The target was a DNA-binding response regulator from Streptosporangiales, possibly a single domain of it.

Target sequence: MCCGRHAEVLTQAHDAIRVVGDSLRVQQRLLALLNAACEEIRAECSPDPLPGGRREDAGHPAARYGLTGRERRVLELVAAGLTNRKIARLLRISEKTVRNHLHAVFAKLGVRSRTEAALVAVRENLLNG

Starting binder: SKEEKIERLRELIEMMKEIRELSKEKYEKTGNLSYVLAARAVHEGIADEIVEIVKELLKDPSEEAYEAIMEAVNAIKEGNKEIEELEKEAQ

Predicted starting complex, target first:
Amino acid sequence: MCCGRHAEVLTQAHDAIRVVGDSLRVQQRLLALLNAACEEIRAECSPDPLPGGRREDAGHPAARYGLTGRERRVLELVAAGLTNRKIARLLRISEKTVRNHLHAVFAKLGVRSRTEAALVAVRENLLNG
Amino acid sequence: SKEEKIERLRELIEMMKEIRELSKEKYEKTGNLSYVLAARAVHEGIADEIVEIVKELLKDPSEEAYEAIMEAVNAIKEGNKEIEELEKEAQ
């Protein structure tokens, strides 16, 4: 058995696990800011005669990938770290509908995971300001 | 294989560095808070994958695996610190 070096590595691996868990507190503070921004966006978009399925603005970079307005919105919330359940609550749609949007987003971006989708969103300037 | 997992760890470390640099640059150019949030979300997603690989490597550790694990843990710590700094700048 490797004694001192193995113990050091195991301790640091356990610390890495705690670091992932500890980041949720910082994330919760940022989610409050995002929540306020989502409420403002929802108020602006709710009277739109085409809710939920809006076609993306042709000038926005997300248009290159064929993302609808709702799909872009779901991507933004995924990139912000929200769970499907939270996204569903914020957009007032079912979790199944969120999963369907994510399936379409993943296919259109050519990715297989939420982390990859968020990475592409940063790389390709798909996040709206 | 063990070699593939070690290589994957190193790829993830580089991706973690890339996303921090890109997100900061894009936030500074646009003022768009979504890039700060994305930096956190992608960092945590990559860290989750790193943790899973580390668990597998610890089942049959080697000297090279220990070195790669140490590099990955340090990258997570550094990334956490830099993301916290970016988040404070964005407040």
């Amino acid at each position: 058995m490797c004694c001192g070096r193995h113990a050091e590595v195991l301790t640091q691996a356990h610390d890495a696990i705690r670091v992932v868990g500890d980041s949720l507190r910082v994330q919760q503070r940022l989610l409050a800011l995002l929540n306020a921004a989502c409420e403002e966006i929802r108020a602006e978009c709710s009277p739109d005669p085409l809710p939920g399925g809006r076609r993306e603005d042709a000038g926005h970079p997300a248009a290159r990938y064929g993302l609808t307005g709702r799909e872009r919105r779901v991507l933004e919330l995924v990139a912000a770290g929200l769970t499907n359940r939270k996204i569903a609550r914020l957009l007032r749609i079912s979790e199944k509908t969120v999963r369907n949007h994510l399936h379409a987003v993943f296919a259109k971006l050519g990715v297989r995971s939420r982390t990859e989708a968020a990475l592409v969103a940063v790389r390709e300037n798909l996040l709206n300001g | 294989s063990k070699e593939e997992k070690i290589e994957r760890l190193r790829e993830l470390i580089e991706m973690m560095k890339e996303i921090r640099e890109l997100s900061k640059e894009k936030y500074e150019k646009t003022g768009n808070l979504s890039y700060v949030l994305a930096a956190r979300a992608v960092h945590e997603g990559i860290a989750d994958e790193i943790v899973e690989i580390v668990k597998e490597l610890l089942k049959d550790p080697s000297e090279e695996a220990y070195e790669a694990i140490m590099e990955a843990v340090n990258a997570i710590k550094e990334g956490n610190k830099e993301i916290e700094e970016l988040e404070k700048e964005a407040q």

All structures were computed models of the complex, and all binding outcomes were predictions drawn from them, not measurements.

Trial 1 made the binder substitutions Y35->K, R40->L and I46->Y in helix 2, and E67->Q in helix 3. Y35 had packed against target V122 and L127, and R40 against target S23, while I46 and E67 had grazed target T115 and R5, respectively. The set was predicted to be harmful and was dropped. No reliable complex emerged. Removing an aromatic ring from a hydrophobic patch was one plausible cause among the four changes.

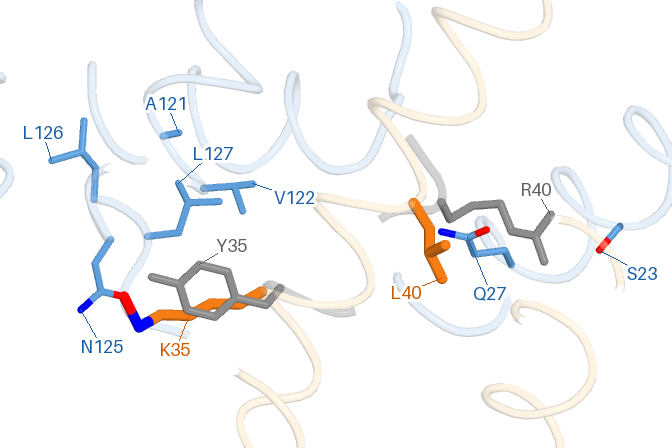
Y35->K and R40->L near target S23, V122 and L127, with old side chains gray, new ones orange and target residues blue. Here and below, any dashes link polar atoms that lie close in one sampled model; a bond that most other predictions lack is treated as absent in the text.

Trial 2 tested I19->L and S23->A in binder helix 1. I19 had rested on target L119 and V122, and binder S23 had brushed that same valine. Computed binding went down, so the starting sequence remained the working design. The variant could not be placed with confidence. Leucine is as hydrophobic as isoleucine but branches differently, so shape may have mattered, although the alanine could also have been responsible.

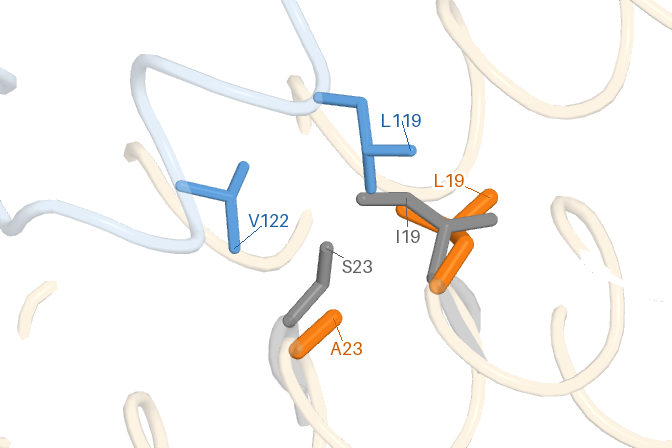
I19->L and S23->A beside target L119 and V122.

Trial 3 made L58->N in binder helix 2, where the leucine had lightly touched target V9 and L10. The predicted effect was positive, and this became the working design. N58 packed against target L10, and binder K26 gained a hydrogen bond to the backbone of target R123. The smaller polar residue may have let the binder settle better, though the link to that distant bond was unclear.

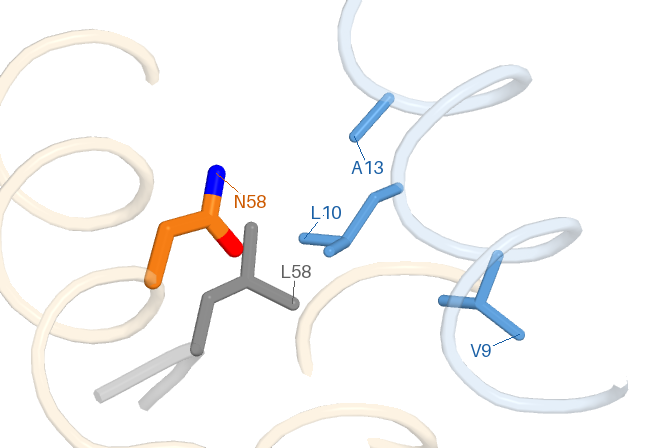
L58->N with target V9, L10 and A13.

Trial 4 combined V54->N in binder helix 2 with K88->E in helix 3. V54 had skimmed target A13 and I17, and K88 had no lasting contact. The pair was predicted to be beneficial and was carried forward. Neither new residue held on to the target, but binder E18 gained packing on target L119, and binder A38 formed a backbone-to-backbone hydrogen bond with target A79. Any benefit seemed indirect and could not be assigned to either substitution.

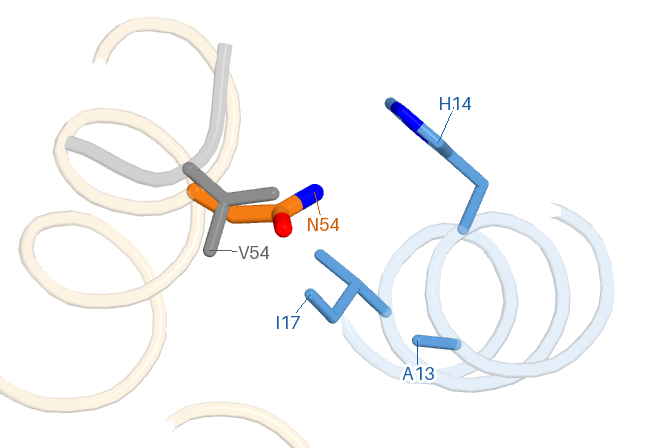
V54->N near target A13, H14 and I17.

Trial 5 introduced M15->E, L22->E, L37->Y and V73->Y across the binder's helices. M15 had packed on target L119, L22 on target R123, and L37 on target L30 and A80, while V73 had grazed target A13. Computed binding fell sharply, and the set was discarded. Modeling found no dependable arrangement. Charges in place of nonpolar packing residues, or crowding by the tyrosines, could each have accounted for this.

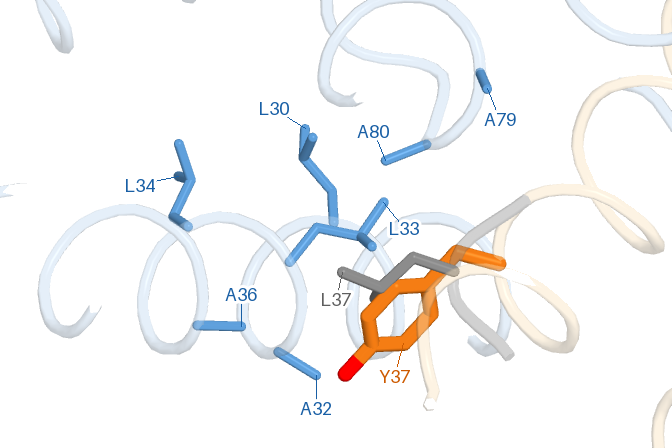
L37->Y among target L30, L33, L34, A79 and A80.

Trial 6 made T30->S in binder helix 1, a position with no persistent target contact. It was predicted to be harmless but brought no gain, and the working design stayed unchanged. The serine also stayed clear of the target, while binder K26 added packing on target V122. The threonine's methyl group appeared dispensable.

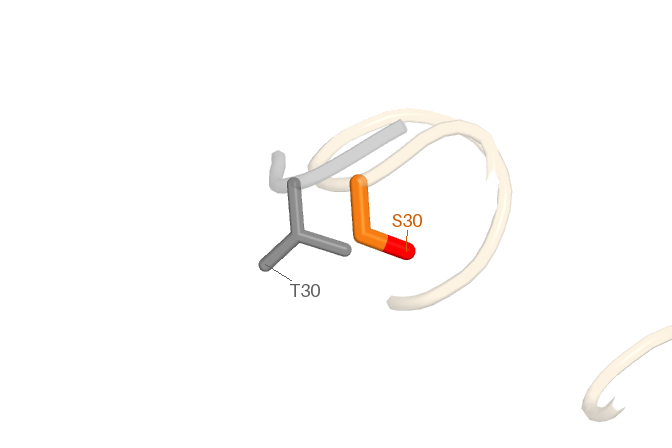
T30->S, with no target residue close enough to draw.

Trial 7 paired G45->R with N54->G in binder helix 2. G45 had lain just within reach of target T115, and N54 had made no stable contact. The predicted effect was strongly negative, so neither was kept. The binder's placement became uncertain. Arginine may not have fitted where there had been no side chain, and the new glycine may have loosened the helix.

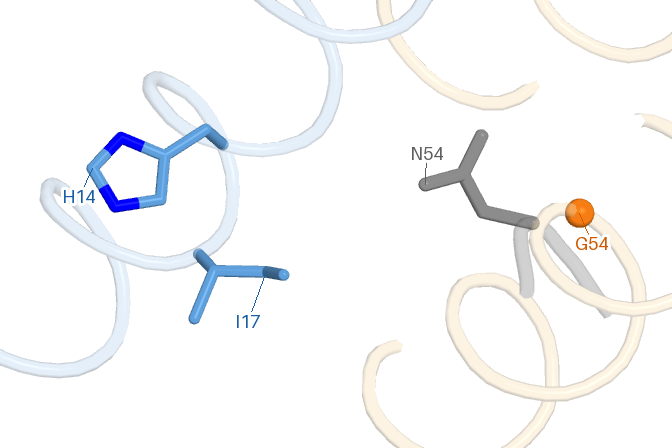
N54->G near target H14 and I17.

Trial 8 tried N74->E in binder helix 3, where the asparagine had not engaged the target. The change was predicted to be neutral and was not adopted. Glutamate made no lasting contact either, which probably explained why the added charge mattered so little.

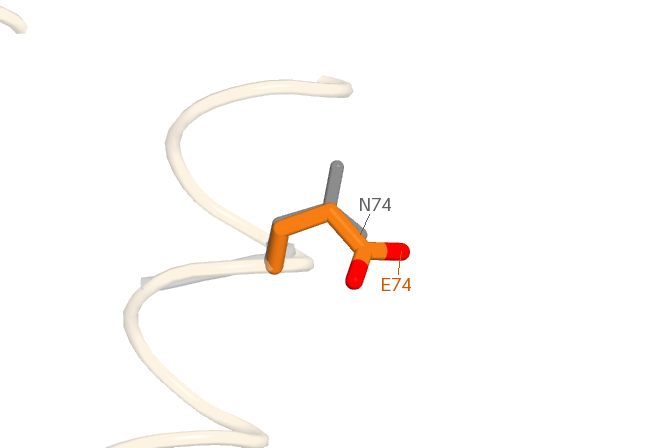
N74->E, with the old binder laid onto the new pose and no target residue near enough to show.

Trial 9 made E63->W in binder helix 3. The glutamate had formed a salt bridge with target R5 in the starting model but had no steady partner in the working design. Computed binding stayed about level, and E63 was retained. The tryptophan only brushed target R5, suggesting that a large ring had little to bury itself against there.

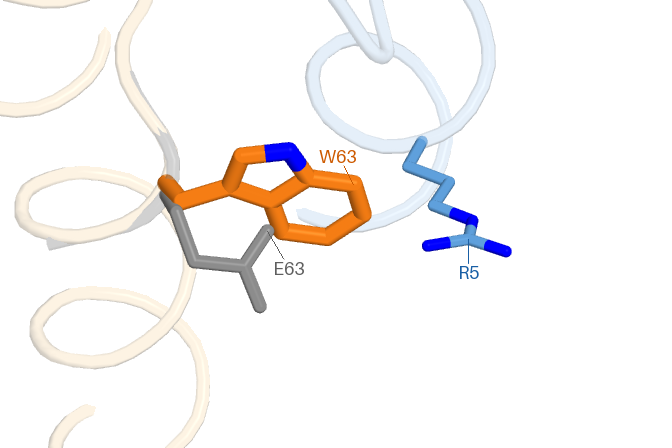
E63->W beside target R5, with the old binder laid onto the new pose.

Trial 10 tested E87->Q near the end of binder helix 3, where the glutamate had no regular contact in the working design. It was predicted to be highly deleterious and was rejected. The binder shifted, with Q87 packing on target L30, R40 on target L31 and Y66 on target Q12, while binder K26 lost its bond to the target R123 backbone. The negative charge may have helped set the binder's orientation, and the new packing evidently did not compensate.

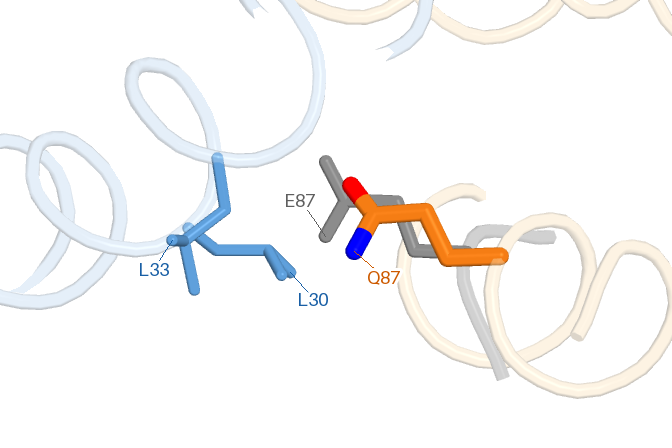
E87->Q with target L30 and L33.

Trial 11 made E18->Q and I19->V in binder helix 1. E18 had formed a salt bridge with target R123 and packed on target L119, while I19 had covered target L119 and V122. Computed binding went down, and the pair was set aside. Q18 kept a hydrogen bond to R123, and V19 reached only L119. Binder R8 also lost a salt bridge with target E116. Weaker charge pairing and reduced hydrophobic cover probably outweighed the packing gained by binder E44 and V73.

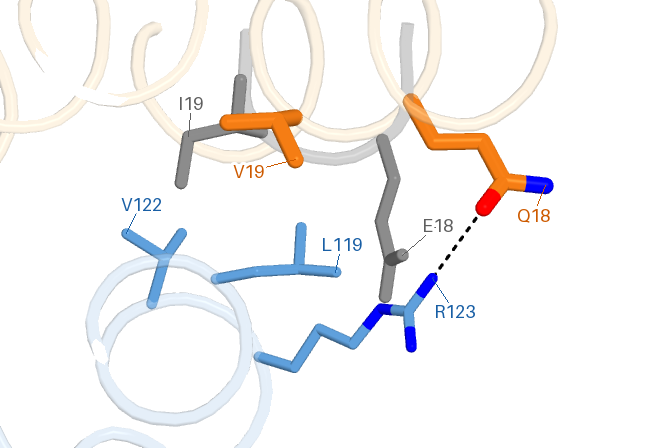
E18->Q and I19->V against target L119, V122 and R123.

Trial 12 brought together binder E18->D, K26->R, S34->K and Y35->A. E18 had paired with target R123, and K26 had hydrogen-bonded to target N125 and the backbone of V122 and R123. S34 had packed on target L127, and Y35 on both V122 and L127. The combination was predicted to be very harmful and was dropped. R26 preserved the hydrogen bonds and K34 added a salt bridge with target E76, but D18 and A35 lost hold of the target. Those shortened side chains were the likeliest cause.

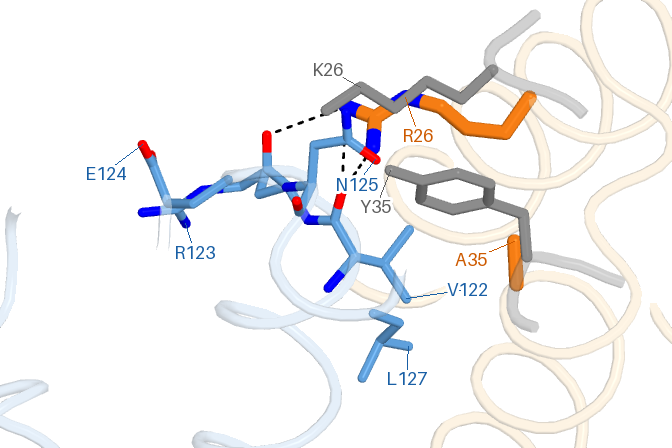
K26->R and Y35->A near target V122, R123, N125 and L127.

Trial 13 tested E63->Y and E87->D in binder helix 3, where neither glutamate had a steady target contact. The predicted effect was negative, leaving the working design in place. The binder moved, Y63 found no partner, and D87 only grazed target L30. Since position 63 had tolerated tryptophan, suspicion fell on D87, hinting that length mattered there as well as charge.

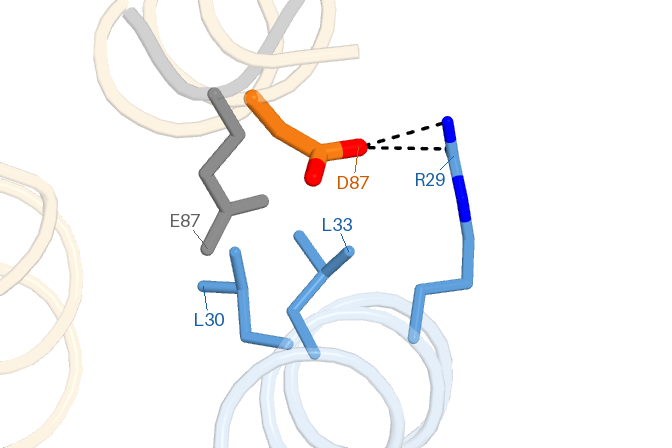
E87->D near target R29, L30 and L33.

Trial 14 made Y66->L in binder helix 3, where the tyrosine had packed on target V9. Computed binding dropped steeply, and Y66 was kept. Leucine still met V9 and also reached target R5, but binder E18 lost its packing on target L119. The contacts did not readily explain so large a decline, though the ring may have helped seat the binder.

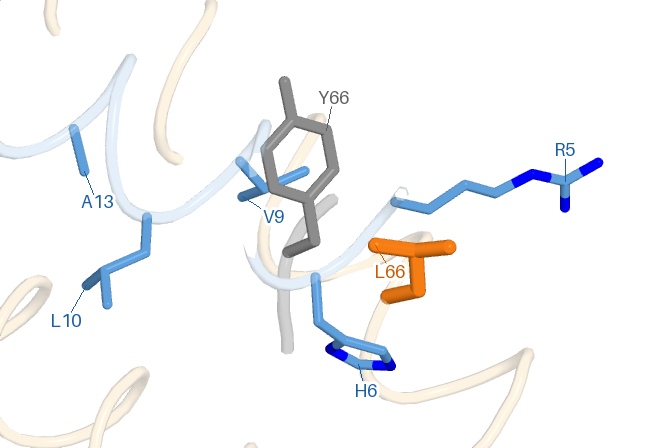
Y66->L beside target R5, H6 and V9.

Trial 15 combined binder E18->I, N32->E, Y35->R and E87->W. E18 had contacted target L119 and R123, and Y35 target V122 and L127. The loop residue N32 had skimmed target L127 and N128, and E87 had no steady partner. The set was predicted to be severely deleterious and went no further. No trustworthy complex was obtained. Losing the salt bridge, the aromatic packing or the charge at position 87 could each have contributed.

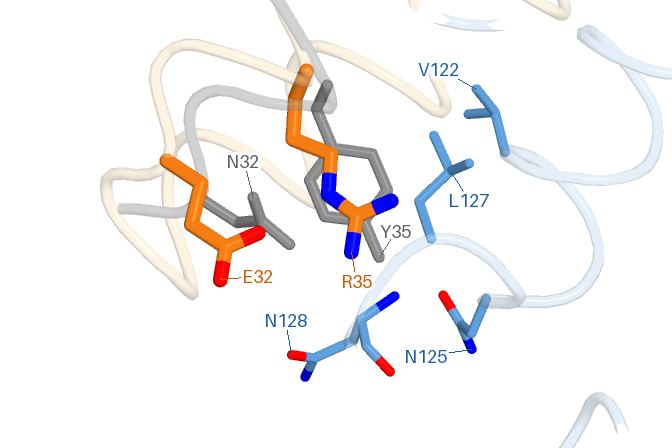
Y35->R and N32->E near target V122, L127 and N128, with the variant laid onto the earlier design's pose.

Trial 16 made V42->S in binder helix 2, where the valine had packed against target A118 and L119. The predicted effect was strongly negative, and the valine stayed. The model no longer settled on a convincing binding mode. A small hydroxyl side chain was probably a poor replacement for a branched hydrocarbon on this nonpolar patch.

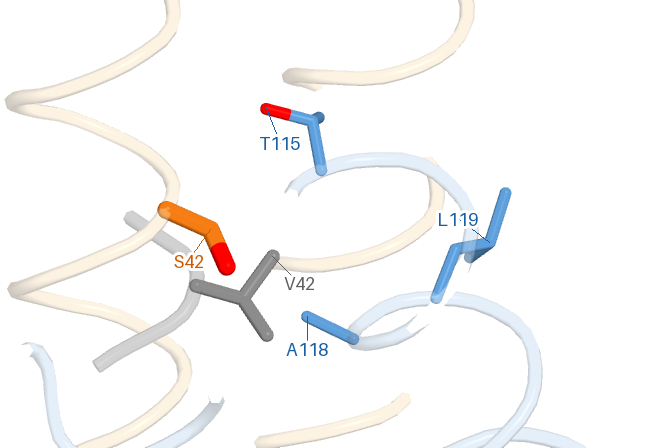
V42->S against target T115, A118 and L119.

Trial 17 tried A38->K in binder helix 2 and M70->L in helix 3. A38 had shared a backbone hydrogen bond with target A79, while M70 had no lasting contact. Computed binding went far down, so both were discarded. The complex could not be modeled reliably. With the backbones so close, a long charged side chain probably lacked room, although M70->L was not tested separately.

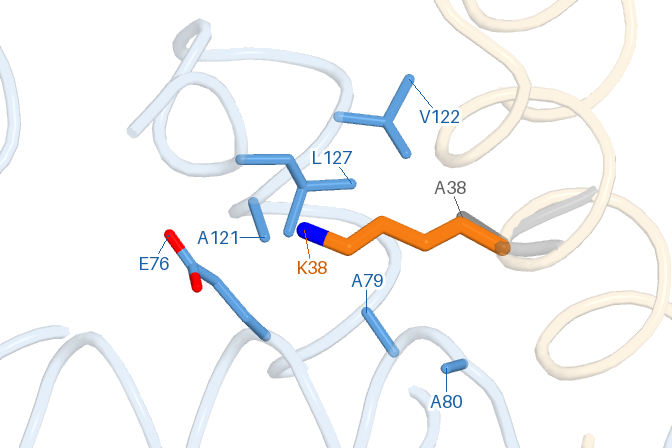
A38->K near target A79, A80 and V122, with the variant laid onto the earlier design's pose.

Trial 18 made the binder substitutions T30->S, L37->M, V51->L and V73->H. L37 had packed on target L30 and A80, V51 and V73 had grazed target I17 and A13, respectively, and T30 had been clear of the target. The set was predicted to be helpful and became the working design. Of the new residues, only M37 held steady contacts, keeping L30 and A80 and adding target R29. The binder shifted, so that its N32 hydrogen-bonded to target R29, its L33 packed on target V26 and its Y35 bonded to target N128, while its E18 stopped packing on target L119. Flexible methionine may have eased this fit, but its effect was not isolated.

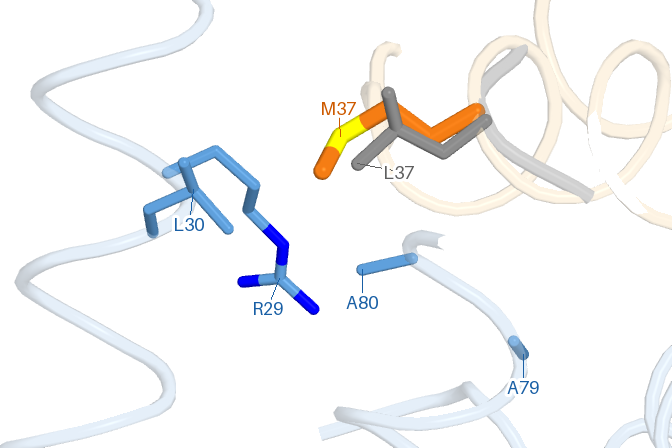
L37->M with target R29, L30, A79 and A80, the old binder laid onto the new pose.

Trial 19 made A41->G in binder helix 2, where the alanine had lightly touched target V78, A79 and G81. It was predicted to be very harmful and was rejected. The glycine grazed only A79, and the binder moved. Binder I46 gained packing on target T115, but binder K26 lost its bonds to the target backbone and N32 its bond to target R29. The methyl group may have served as a spacer or steadied the helix.

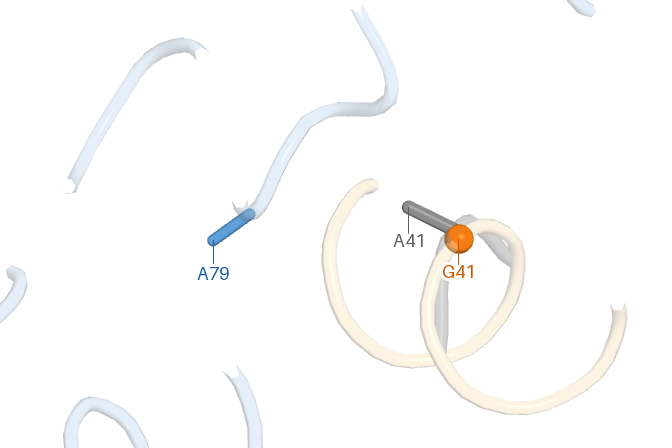
A41->G beside target A79.

The best design overall came from trial 18 and carried T30->S, L37->M, V51->L, V54->N, L58->N, V73->H and K88->E. Its predicted binding was far better than that of the start, and its interface was modeled with confidence.

Final binder: SKEEKIERLRELIEMMKEIRELSKEKYEKSGNLSYVMAARAVHEGIADEILEINKELNKDPSEEAYEAIMEAHNAIKEGNKEIEELEEEAQ

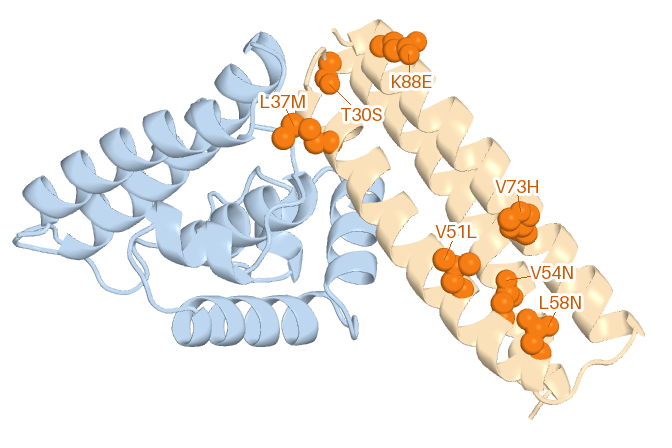
The final complex, with the target pale blue, the binder pale orange and side chains that differ from the start as orange spheres.

The predictions favored hydrophobic cover over target A118, L119, V122 and L127, supplied by binder M15, I19, Y35 and V42, with V42 the best supported by a single substitution. Nearby, they favored glutamate at binder position 18 to pair with target R123, and a long hydrogen-bond donor such as K26 for target N125 and the backbone of V122 and R123. Facing target A79, alanines at binder positions 38 and 41 suited the close approach. Binder L33 and M37 provided nonpolar packing on the target stretch from R25 to L30, with N32 and S34 hydrogen-bonding to target R29.

The predictions argued against polar or shortened residues on the hydrophobic patch, glycine at binder position 41 and, less certainly, long charged side chains at 38 or 45. They also favored keeping binder Y66 and E87, although neither held a steady contact in the final model. Binder positions 30, 63 and 74 tolerated the single substitutions tried but offered no predicted gain.